# Binder edits against a bacterial deoxycytidine triphosphate deaminase

The target is deoxycytidine triphosphate deaminase from Bacteria, shown here as a sequence that may be one domain of it.

Target: MKTRTDYNLRQIPGLPGFDKKGIRTISIPRVEQISTNSLKVEKVELSEEYTRIDIIHYADPKYISGGWVHVRPETFIRASGSTQRLGLLNVINVPIARTKHYYRHVNDRIAFSLFFPALPKNVKSIDMIEKLNGGENYFNIYGIRTRDIDNGPMQLSFLSFN

Starting binder: SYSDEKIEEIAKEAVEKLEELDIKNMVIMKIKGTPIEIVIRKIGNQIEVTVWGLNLEDQLKLAYYFNKHLKKNGGKYKGVLEVTQSQ

Predicted complex (target, then binder):
Amino acid sequence: MKTRTDYNLRQIPGLPGFDKKGIRTISIPRVEQISTNSLKVEKVELSEEYTRIDIIHYADPKYISGGWVHVRPETFIRASGSTQRLGLLNVINVPIARTKHYYRHVNDRIAFSLFFPALPKNVKSIDMIEKLNGGENYFNIYGIRTRDIDNGPMQLSFLSFN
Amino acid sequence: SYSDEKIEEIAKEAVEKLEELDIKNMVIMKIKGTPIEIVIRKIGNQIEVTVWGLNLEDQLKLAYYFNKHLKKNGGKYKGVLEVTQSQ
């Protein structure tokens, strides 16, 4: 089981401590482009107070111990196509640069959460950008689909590469 | 639900799309005239296939045909596609 910091959302400044019915959740959203092979978006939460993105990061198999991960504090979101940037407010279970979480094994992973200011709940898609034009060394995810369409059961299936 | 022939056609196309992962980290298949979308991507040391627009029965058929055609393909990607329920 992945370890995460057990911060209660009610204890995070500026976040509502209740009313889950006021929160719209999109599990395993479709994405249009992702800069790296190391990230998966598990969930997006949209509320009137915040935008939360839950991410799994996978150790990089080209490093003998799996490499490391952190998030840059300059990370922002925007509604796709907008010029308005909403900056990173807080994180759960991942270090912010200059601190690093070092993996011990190439098969390791970590689940973490990023919090941003609220976006309108009717937003169609979101970009999450660590560094514009940064390429595959940065956590850039474009076109995270957030409007409710095609909400049938989602299958997550794996093909192991050997 | 869809016919077996339709699901098998989709599975064959998905297996063929694996070759694109040599130069891309993600492939999106949108099946014309349907709500079906399939995303095939590298994640860490694995390939993940995510499907929208199919019920559980059709997902099981898709996995069966995908595995059948993957075995026949003889390409460099090896393994077994299994249905995993999202939570």
């Amino acid at each position: 089981m992945k370890t995460r910091t057990d911060y209660n959302l009610r204890q995070i400044p500026g976040l509502p401590g209740f009313d889950k019915k006021g929160i719209r959740t999109i599990s395993i959203p479709r994405v249009e482009q992702i800069s790296t092979n190391s990230l998966k978006v598990e969930k997006v939460e949209l509320s009137e107070e915040y935008t939360r993105i839950d991410i799994i990061h996978y150790a990089d198999p080209k490093y003998i111990s799996g490499g490391w991960v952190h998030v840059r504090p300059e990370t922002f979101i925007r509604a796709s196509g907008s010029t308005q940037r909403l900056g990173l407010l807080n994180v759960i279970n991942v270090p912010i640069a200059r601190t690093k979480h070092y993996y011990r094994h190439v098969n390791d992973r970590i689940a973490f959460s990023l919090f941003f200011p609220a976006l309108p709940k009717n937003v169609k898609s979101i970009d999450m950008i660590e560094k514009l034009n940064g390429g595959e060394n940065y956590f850039n995810i474009y076109g995270i689909r957030t409007r409710d369409i095609d909400n049938g059961p989602m299958q997550l299936s794996f093909l192991s590469f050997n | 639900s869809y016919s077996d022939e339709k699901i098998e056609e989709i599975a064959k196309e998905a297996v063929e799309k694996l070759e694109e992962l040599d130069i891309k980290n993600m492939v999106i298949m949108k099946i014309k005239g349907t709500p079906i979308e399939i995303v095939i991507r590298k994640i860490g040391n694995q390939i993940e296939v995510t499907v929208w627009g199919l019920n559980l029965e059709d997902q099981l058929k898709l996995a069966y045909y995908f595995n059948k055609h993957l075995k026949k393909n003889g390409g460099k990607y090896k393994g077994v596609l299994e249905v995993t329920q999202s939570q």

Every structure and every verdict on binding below is computed, not measured.

## N25R

Binder residue N25 sits in the loop between the first helix and the first strand. Its side chain hydrogen-bonds to the backbone of target I34. Does N25R make this binder stickier to the target?

Yes, it is predicted to be stickier, by a plain margin, and the edit is carried forward. R25 now lies against target I34, S35 and T36, hydrogen-bonds to the backbone of S35 and forms a salt bridge with E136. The likely reason is charge: arginine brings a positive group to an acidic residue that asparagine could not pair with.

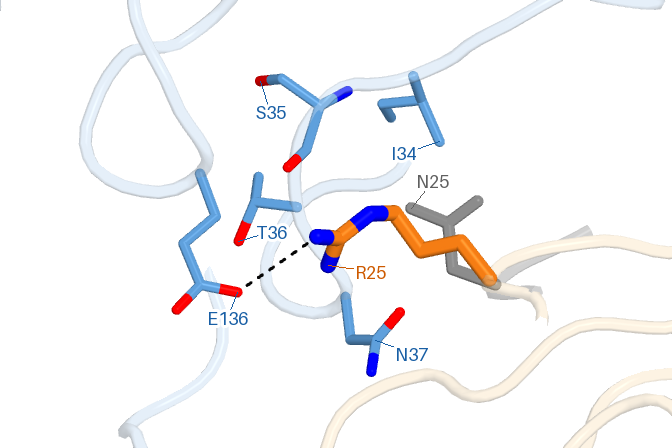
N25R in close-up, with the old side chain in gray, the new one in orange and target residues including I34, S35, T36 and E136 in blue. Throughout, dashed lines are the polar contacts of just the one model drawn; the text goes by what most predictions agree on, which may be fewer bonds.

## I43V + N45R + E82D

Three binder positions change together. I43, on the second strand, rests against target K40 and Y58. N45, in the loop that follows, touches P61. E82, on the last strand, only grazes S157 and F158. Tell me if I43V + N45R + E82D compromises binding.

Yes, binding is predicted to be compromised, and the best design so far stays as it was. The model offers no trustworthy placement for this variant, so there are no new contacts to read. Valine is smaller than isoleucine and may fill the space by K40 and Y58 less well, but the loss can't be assigned to any one of the three edits.

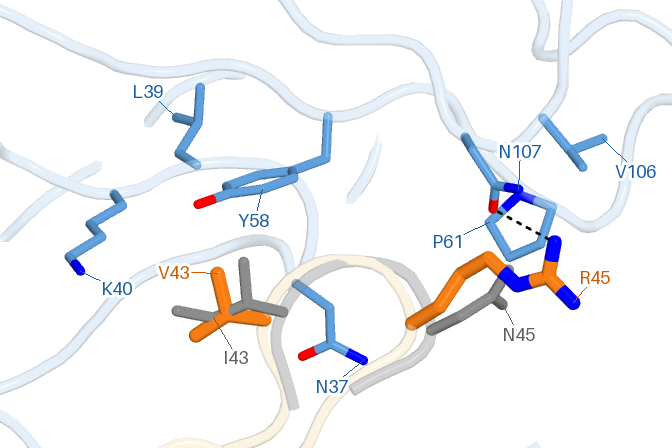
N45R and I43V in close-up, with target residues including K40, Y58 and P61.

## E37K + I43M + L56T

E37, on the binder's second strand, forms salt bridges with target R30 and R145. I43 again lies on K40 and Y58. L56, on the second helix, has no steady contact with the target. Would E37K + I43M + L56T help or hurt the interaction with the target?

Hurt, and by a large predicted margin, so none of the three is kept. The variant has no reliable modelled pose. Charge offers a plausible reason: K37 would put a positive group where E37 had been balancing two target arginines. The other two edits could still share the blame.

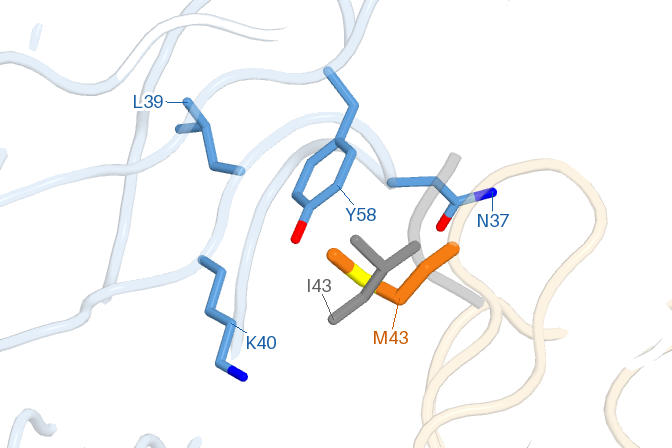
I43M in close-up, with the variant laid onto the earlier design's pose and target residues N37, L39, K40 and Y58.

## R41F + W52Y + Q85L

R41, on the second strand, lies on target I34, and its side chain hydrogen-bonds to the backbone of T36 and L39. W52, on the third strand, covers R30 and M154. Q85, on the last strand, has no steady target contact. Briefly: R41F + W52Y + Q85L and binding?

Predicted to impair it, severely. The best design so far is unchanged. No dependable pose comes back, so the contacts can't show why. One candidate is polarity, since phenylalanine has no side-chain group to replace arginine's hydrogen bonds, but this step doesn't separate the three edits.

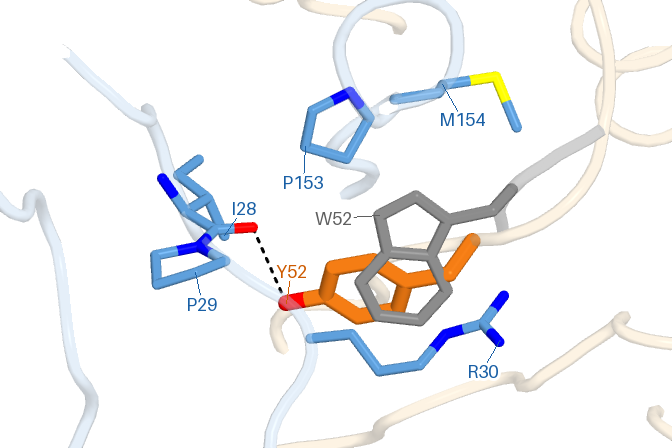
W52Y in close-up, with target residues including P29, R30, P153 and M154.

## G53F

G53 sits in the loop just after the third strand and makes only a light touch on target N151. Does G53F make this binder stickier to the target?

No, it is predicted to be far less sticky, and the glycine stays. The variant's own pose is too uncertain to interpret. This edit stands alone, so the loss belongs to it. Size is the probable cause: glycine has no side chain, and a bulky ring may not fit so close to the target.

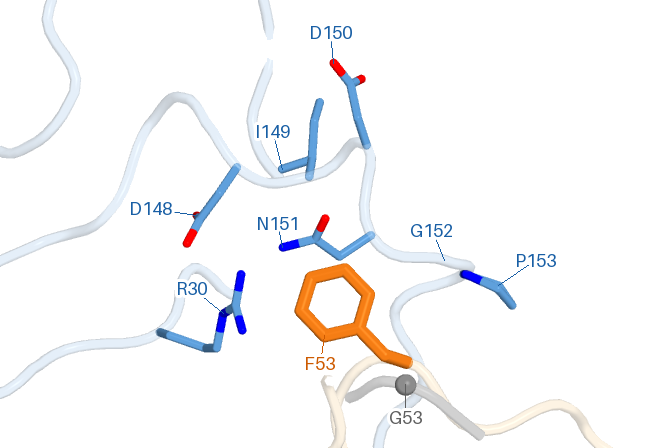
G53F in close-up, with the variant laid onto the earlier design's pose and target residues including D150, N151 and G152.

## E48D

E48, on the third strand, lies on target K40 and forms a salt bridge with it. Tell me if E48D compromises binding.

No, binding is predicted to stay intact, at about the same level. With no clear gain, the edit isn't carried forward. D48 keeps the salt bridge with K40, and nearby T50 picks up a hydrogen bond to the same lysine. Aspartate carries the same charge as glutamate, which probably explains why so little changes.

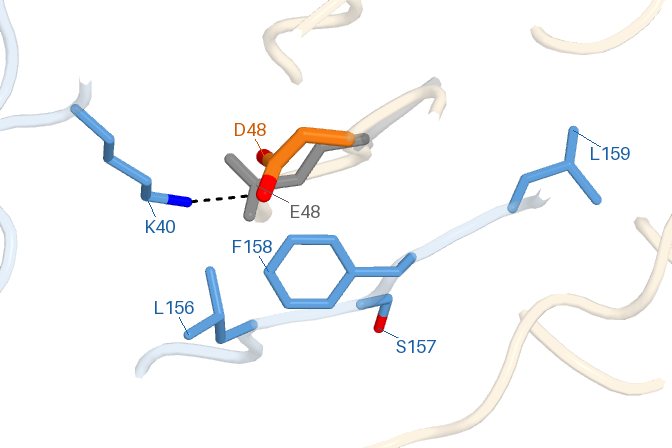
E48D in close-up, with target residues including K40, L156 and F158.

## L81Q

L81 is in the loop leading into the last strand, where it rests on target S157. Would L81Q help or hurt the interaction with the target?

Hurt, by a large predicted margin, so L81 stays. The model can't place the variant with any certainty. Polarity is the likely issue: glutamine is close to leucine in size but gives up its greasy surface. As the only edit here, it accounts for the loss.

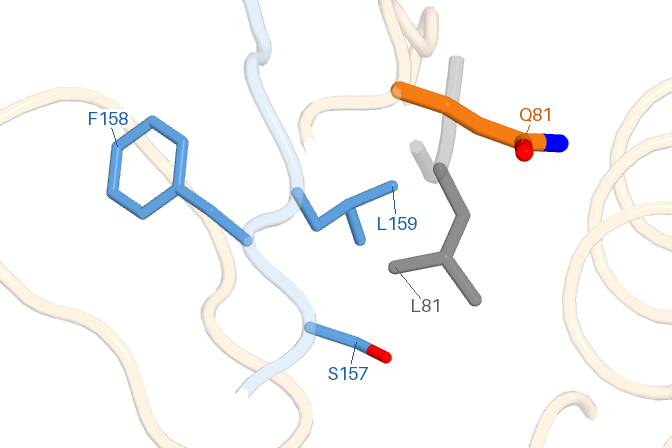
L81Q in close-up, with the variant laid onto the earlier design's pose and target residues S157, F158 and L159.

## V49I + W52Y + Q85L

V49, on the third strand, pairs backbone to backbone with target S157. W52 lies on R30 and M154, and Q85 still has no steady contact. Briefly: V49I + W52Y + Q85L and binding?

Predicted to improve it, plainly, and all three edits are carried forward. I49 now pairs with the backbone of L156 and touches F158. Y52 hydrogen-bonds to the backbone of I28 and P29 and lies against P29, R30, D150 and P153, while L85 reaches M154. Tyrosine's mix of ring and hydroxyl probably suits that spot, though the gain belongs to the set.

W52Y and Q85L also appear in the losing combination with R41F, made on the same design. That casts suspicion on R41F, unless V49I is making up for a weakness in the other two.

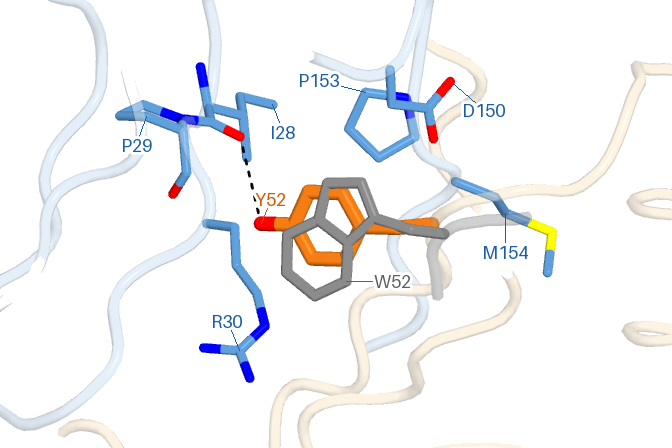
W52Y in close-up, with target residues including I28, P29, R30, D150 and P153.

## T84S

T84, on the last strand, pairs backbone to backbone with target Q155. Does T84S make this binder stickier to the target?

No, it is predicted to be about equally sticky, and the best design so far keeps its threonine. S84 holds the same backbone pairing, which doesn't depend on the side chain, and that may be why the swap is tolerated. A few contacts shift elsewhere: Q87 gains a hydrogen bond to the backbone of G152, while R25 and R41 lose their packing against I34.

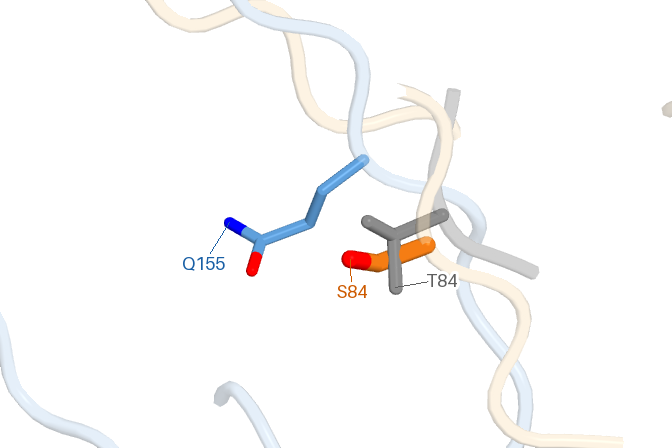
T84S in close-up, with target residue Q155.

## E48D, on the new best design

The earlier edit returns in a changed setting. E48 still packs against target K40 and forms a salt bridge with it, and now also hydrogen-bonds to Q155. Tell me if E48D compromises binding.

It isn't predicted to; it strengthens binding by a large margin, and D48 is carried forward. D48 keeps both the packing and the salt bridge with K40, but the bond to Q155 is gone. Elsewhere, Y52 gains a hydrogen bond to the backbone of R30, A63 meets Y7 and N67 bonds to D6. The preserved charge explains why K40 is still satisfied, but the contacts don't clearly explain so large a gain. The same edit made almost no difference before, so its value seems to depend on its surroundings.

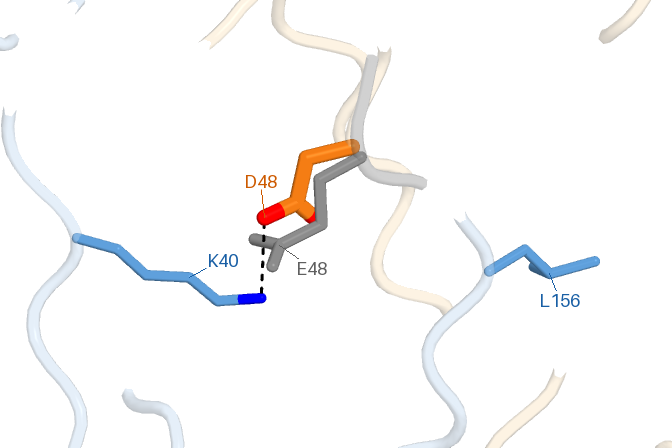
E48D in close-up, with the old binder laid onto the new pose and target residues K40 and L156.

## M26E + I28K + I43S

M26, in the loop before the first strand, rests on target Q33. I28, on that strand, lies on R30. I43 touches S38, K40 and Y58. Would M26E + I28K + I43S help or hurt the interaction with the target?

Hurt, by a large predicted margin, and none of the edits is kept. The binder settles in a different pose, in which all three new residues lack steady target contact. Swapping three greasy side chains for charged or polar ones probably weakens this edge of the interface, but their separate shares are unknown.

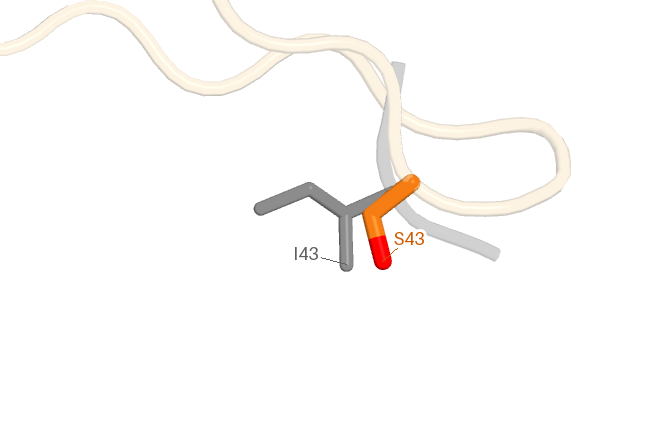
I43S in close-up, with the old binder laid onto the new pose and no target residue close enough to be drawn.

## L18D + R41H + V51R

L18, on the first helix, lies on target F158. R41 packs on I34 and hydrogen-bonds to the backbone of T36 and L39. V51, on the third strand, pairs with the backbone of M154 and packs on it. Briefly: L18D + R41H + V51R and binding?

Predicted to impair it, severely, so the best design so far stands. No pose is firm enough to read. Two of the edits put charge where greasy side chains had met F158 and M154, a likely source of trouble, though R41H may contribute too.

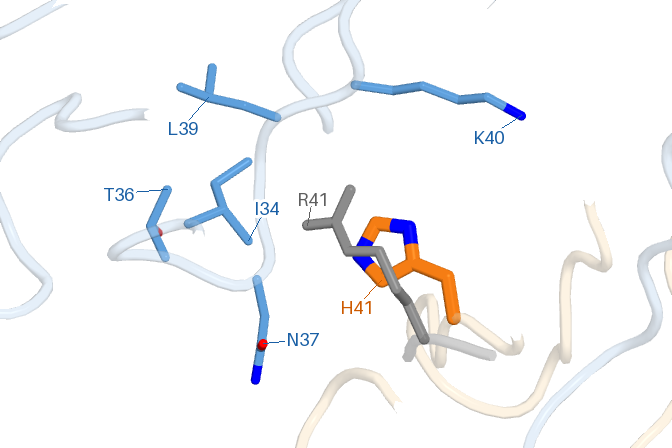
R41H in close-up, with the variant laid onto the earlier design's pose and target residues including I34, T36 and L39.

## R25Y + I43L + Q46K

R25 now touches target I34, S35, T36 and N37, with hydrogen bonds to N37 and the backbone of S35 and a salt bridge to E136. I43 lies on S38, K40 and Y58. Q46, at the start of the third strand, only skims its neighbors. Does R25Y + I43L + Q46K make this binder stickier to the target?

No, it is predicted to be far less sticky, and all three edits are dropped. The variant's placement is unreliable. Tyrosine can't supply the positive charge that paired with E136, which may matter most, but the three edits aren't separated.

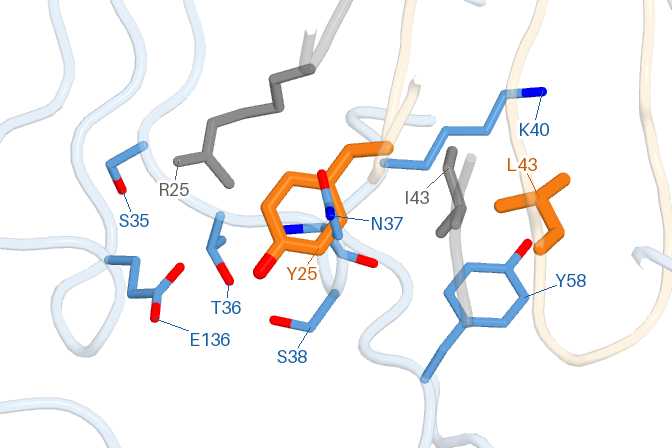
R25Y and I43L in close-up, with the variant laid onto the earlier design's pose and target residues including S35, K40, Y58 and E136.

## Y52V

Y52 hydrogen-bonds to the backbone of target I28, P29 and R30, and packs on R30, D150 and P153. Tell me if Y52V compromises binding.

Yes, binding is predicted to be badly compromised, and Y52 stays. The model gives no solid pose for the variant. Valine has neither an aromatic ring nor a hydroxyl, so it probably can't replace either kind of contact. With only one edit made, the loss is its own.

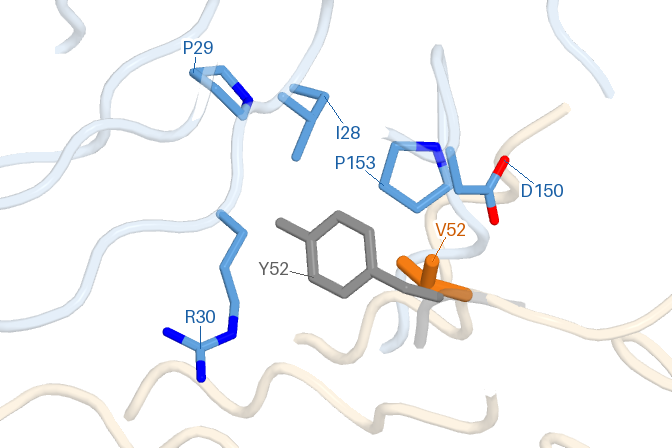
Y52V in close-up, with the variant laid onto the earlier design's pose and target residues including I28, P29, R30 and P153.

## F66W

F66, on the second helix, lies on target L156 and F158. Would F66W help or hurt the interaction with the target?

Hurt, by a large predicted margin, so F66 is kept. W66 still meets L156 but loses F158, and L18 loses F158 as well. Backbone pairings from N45 to S160 and from I47 to F158 also disappear, while K42 gains contact with N37 and F161. Both side chains are aromatic, so the larger size of tryptophan is the likelier problem.

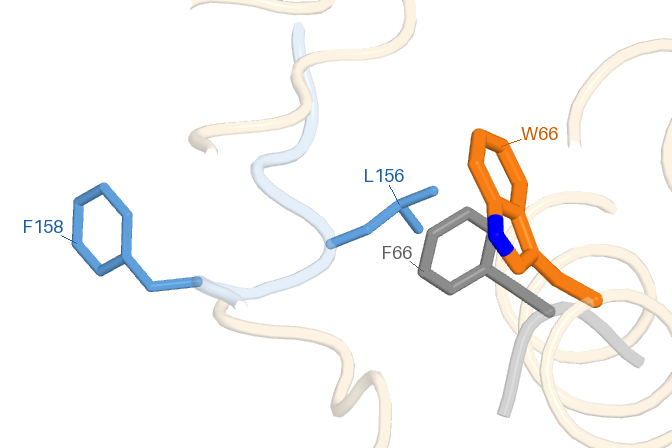
F66W in close-up, with target residues L156 and F158.

## The final design

The overall best is the design carrying N25R + V49I + W52Y + Q85L + E48D, predicted to bind far better than the starting binder.

Final binder: SYSDEKIEEIAKEAVEKLEELDIKRMVIMKIKGTPIEIVIRKIGNQIDITVYGLNLEDQLKLAYYFNKHLKKNGGKYKGVLEVTLSQ

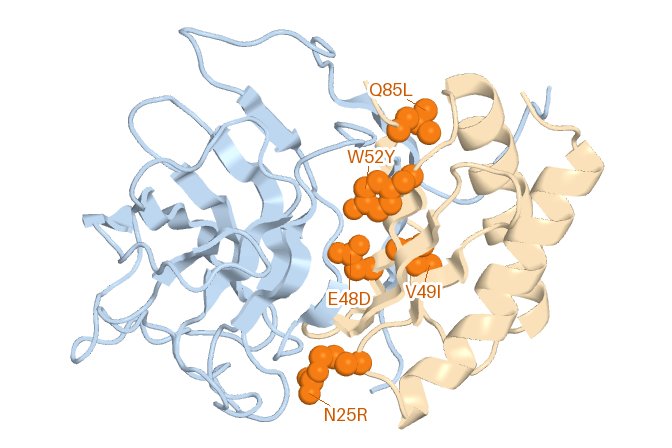
The whole final complex, with the target in pale blue, the binder in pale orange and the side chains that differ from the start as orange spheres.

## What this target wants from a binder

The predictions favor charges matched to the target's own. Arginine at 25 suits E136, and an acid at 48 suits K40, with aspartate the better choice only in the later setting. E37 faces R30 and R145, so keeping it acidic looks sensible, though its reversal was tested only alongside other edits.

At 52, the predictions favor tyrosine, which meets the I28 to R30 backbone and P153; valine there is costly. Around L156 and F158, they favor a greasy surface that fits closely: phenylalanine rather than tryptophan at 66, and leucine rather than glutamine at 81. Glycine at 53 should stay small.

Other lessons are less certain. R41 appears worth keeping, since both replacements fall in losing sets. So do all four replacements of I43, whether greasy or polar, but none was tested alone. Isoleucine at 49 and leucine at 85 arrive in a winning set without separate proof. Position 84 tolerates serine, perhaps because its backbone does the pairing. Above all, the predictions advise against burying new charge in greasy contacts, adding bulk where space is tight, or assuming an edit will behave the same way in every design.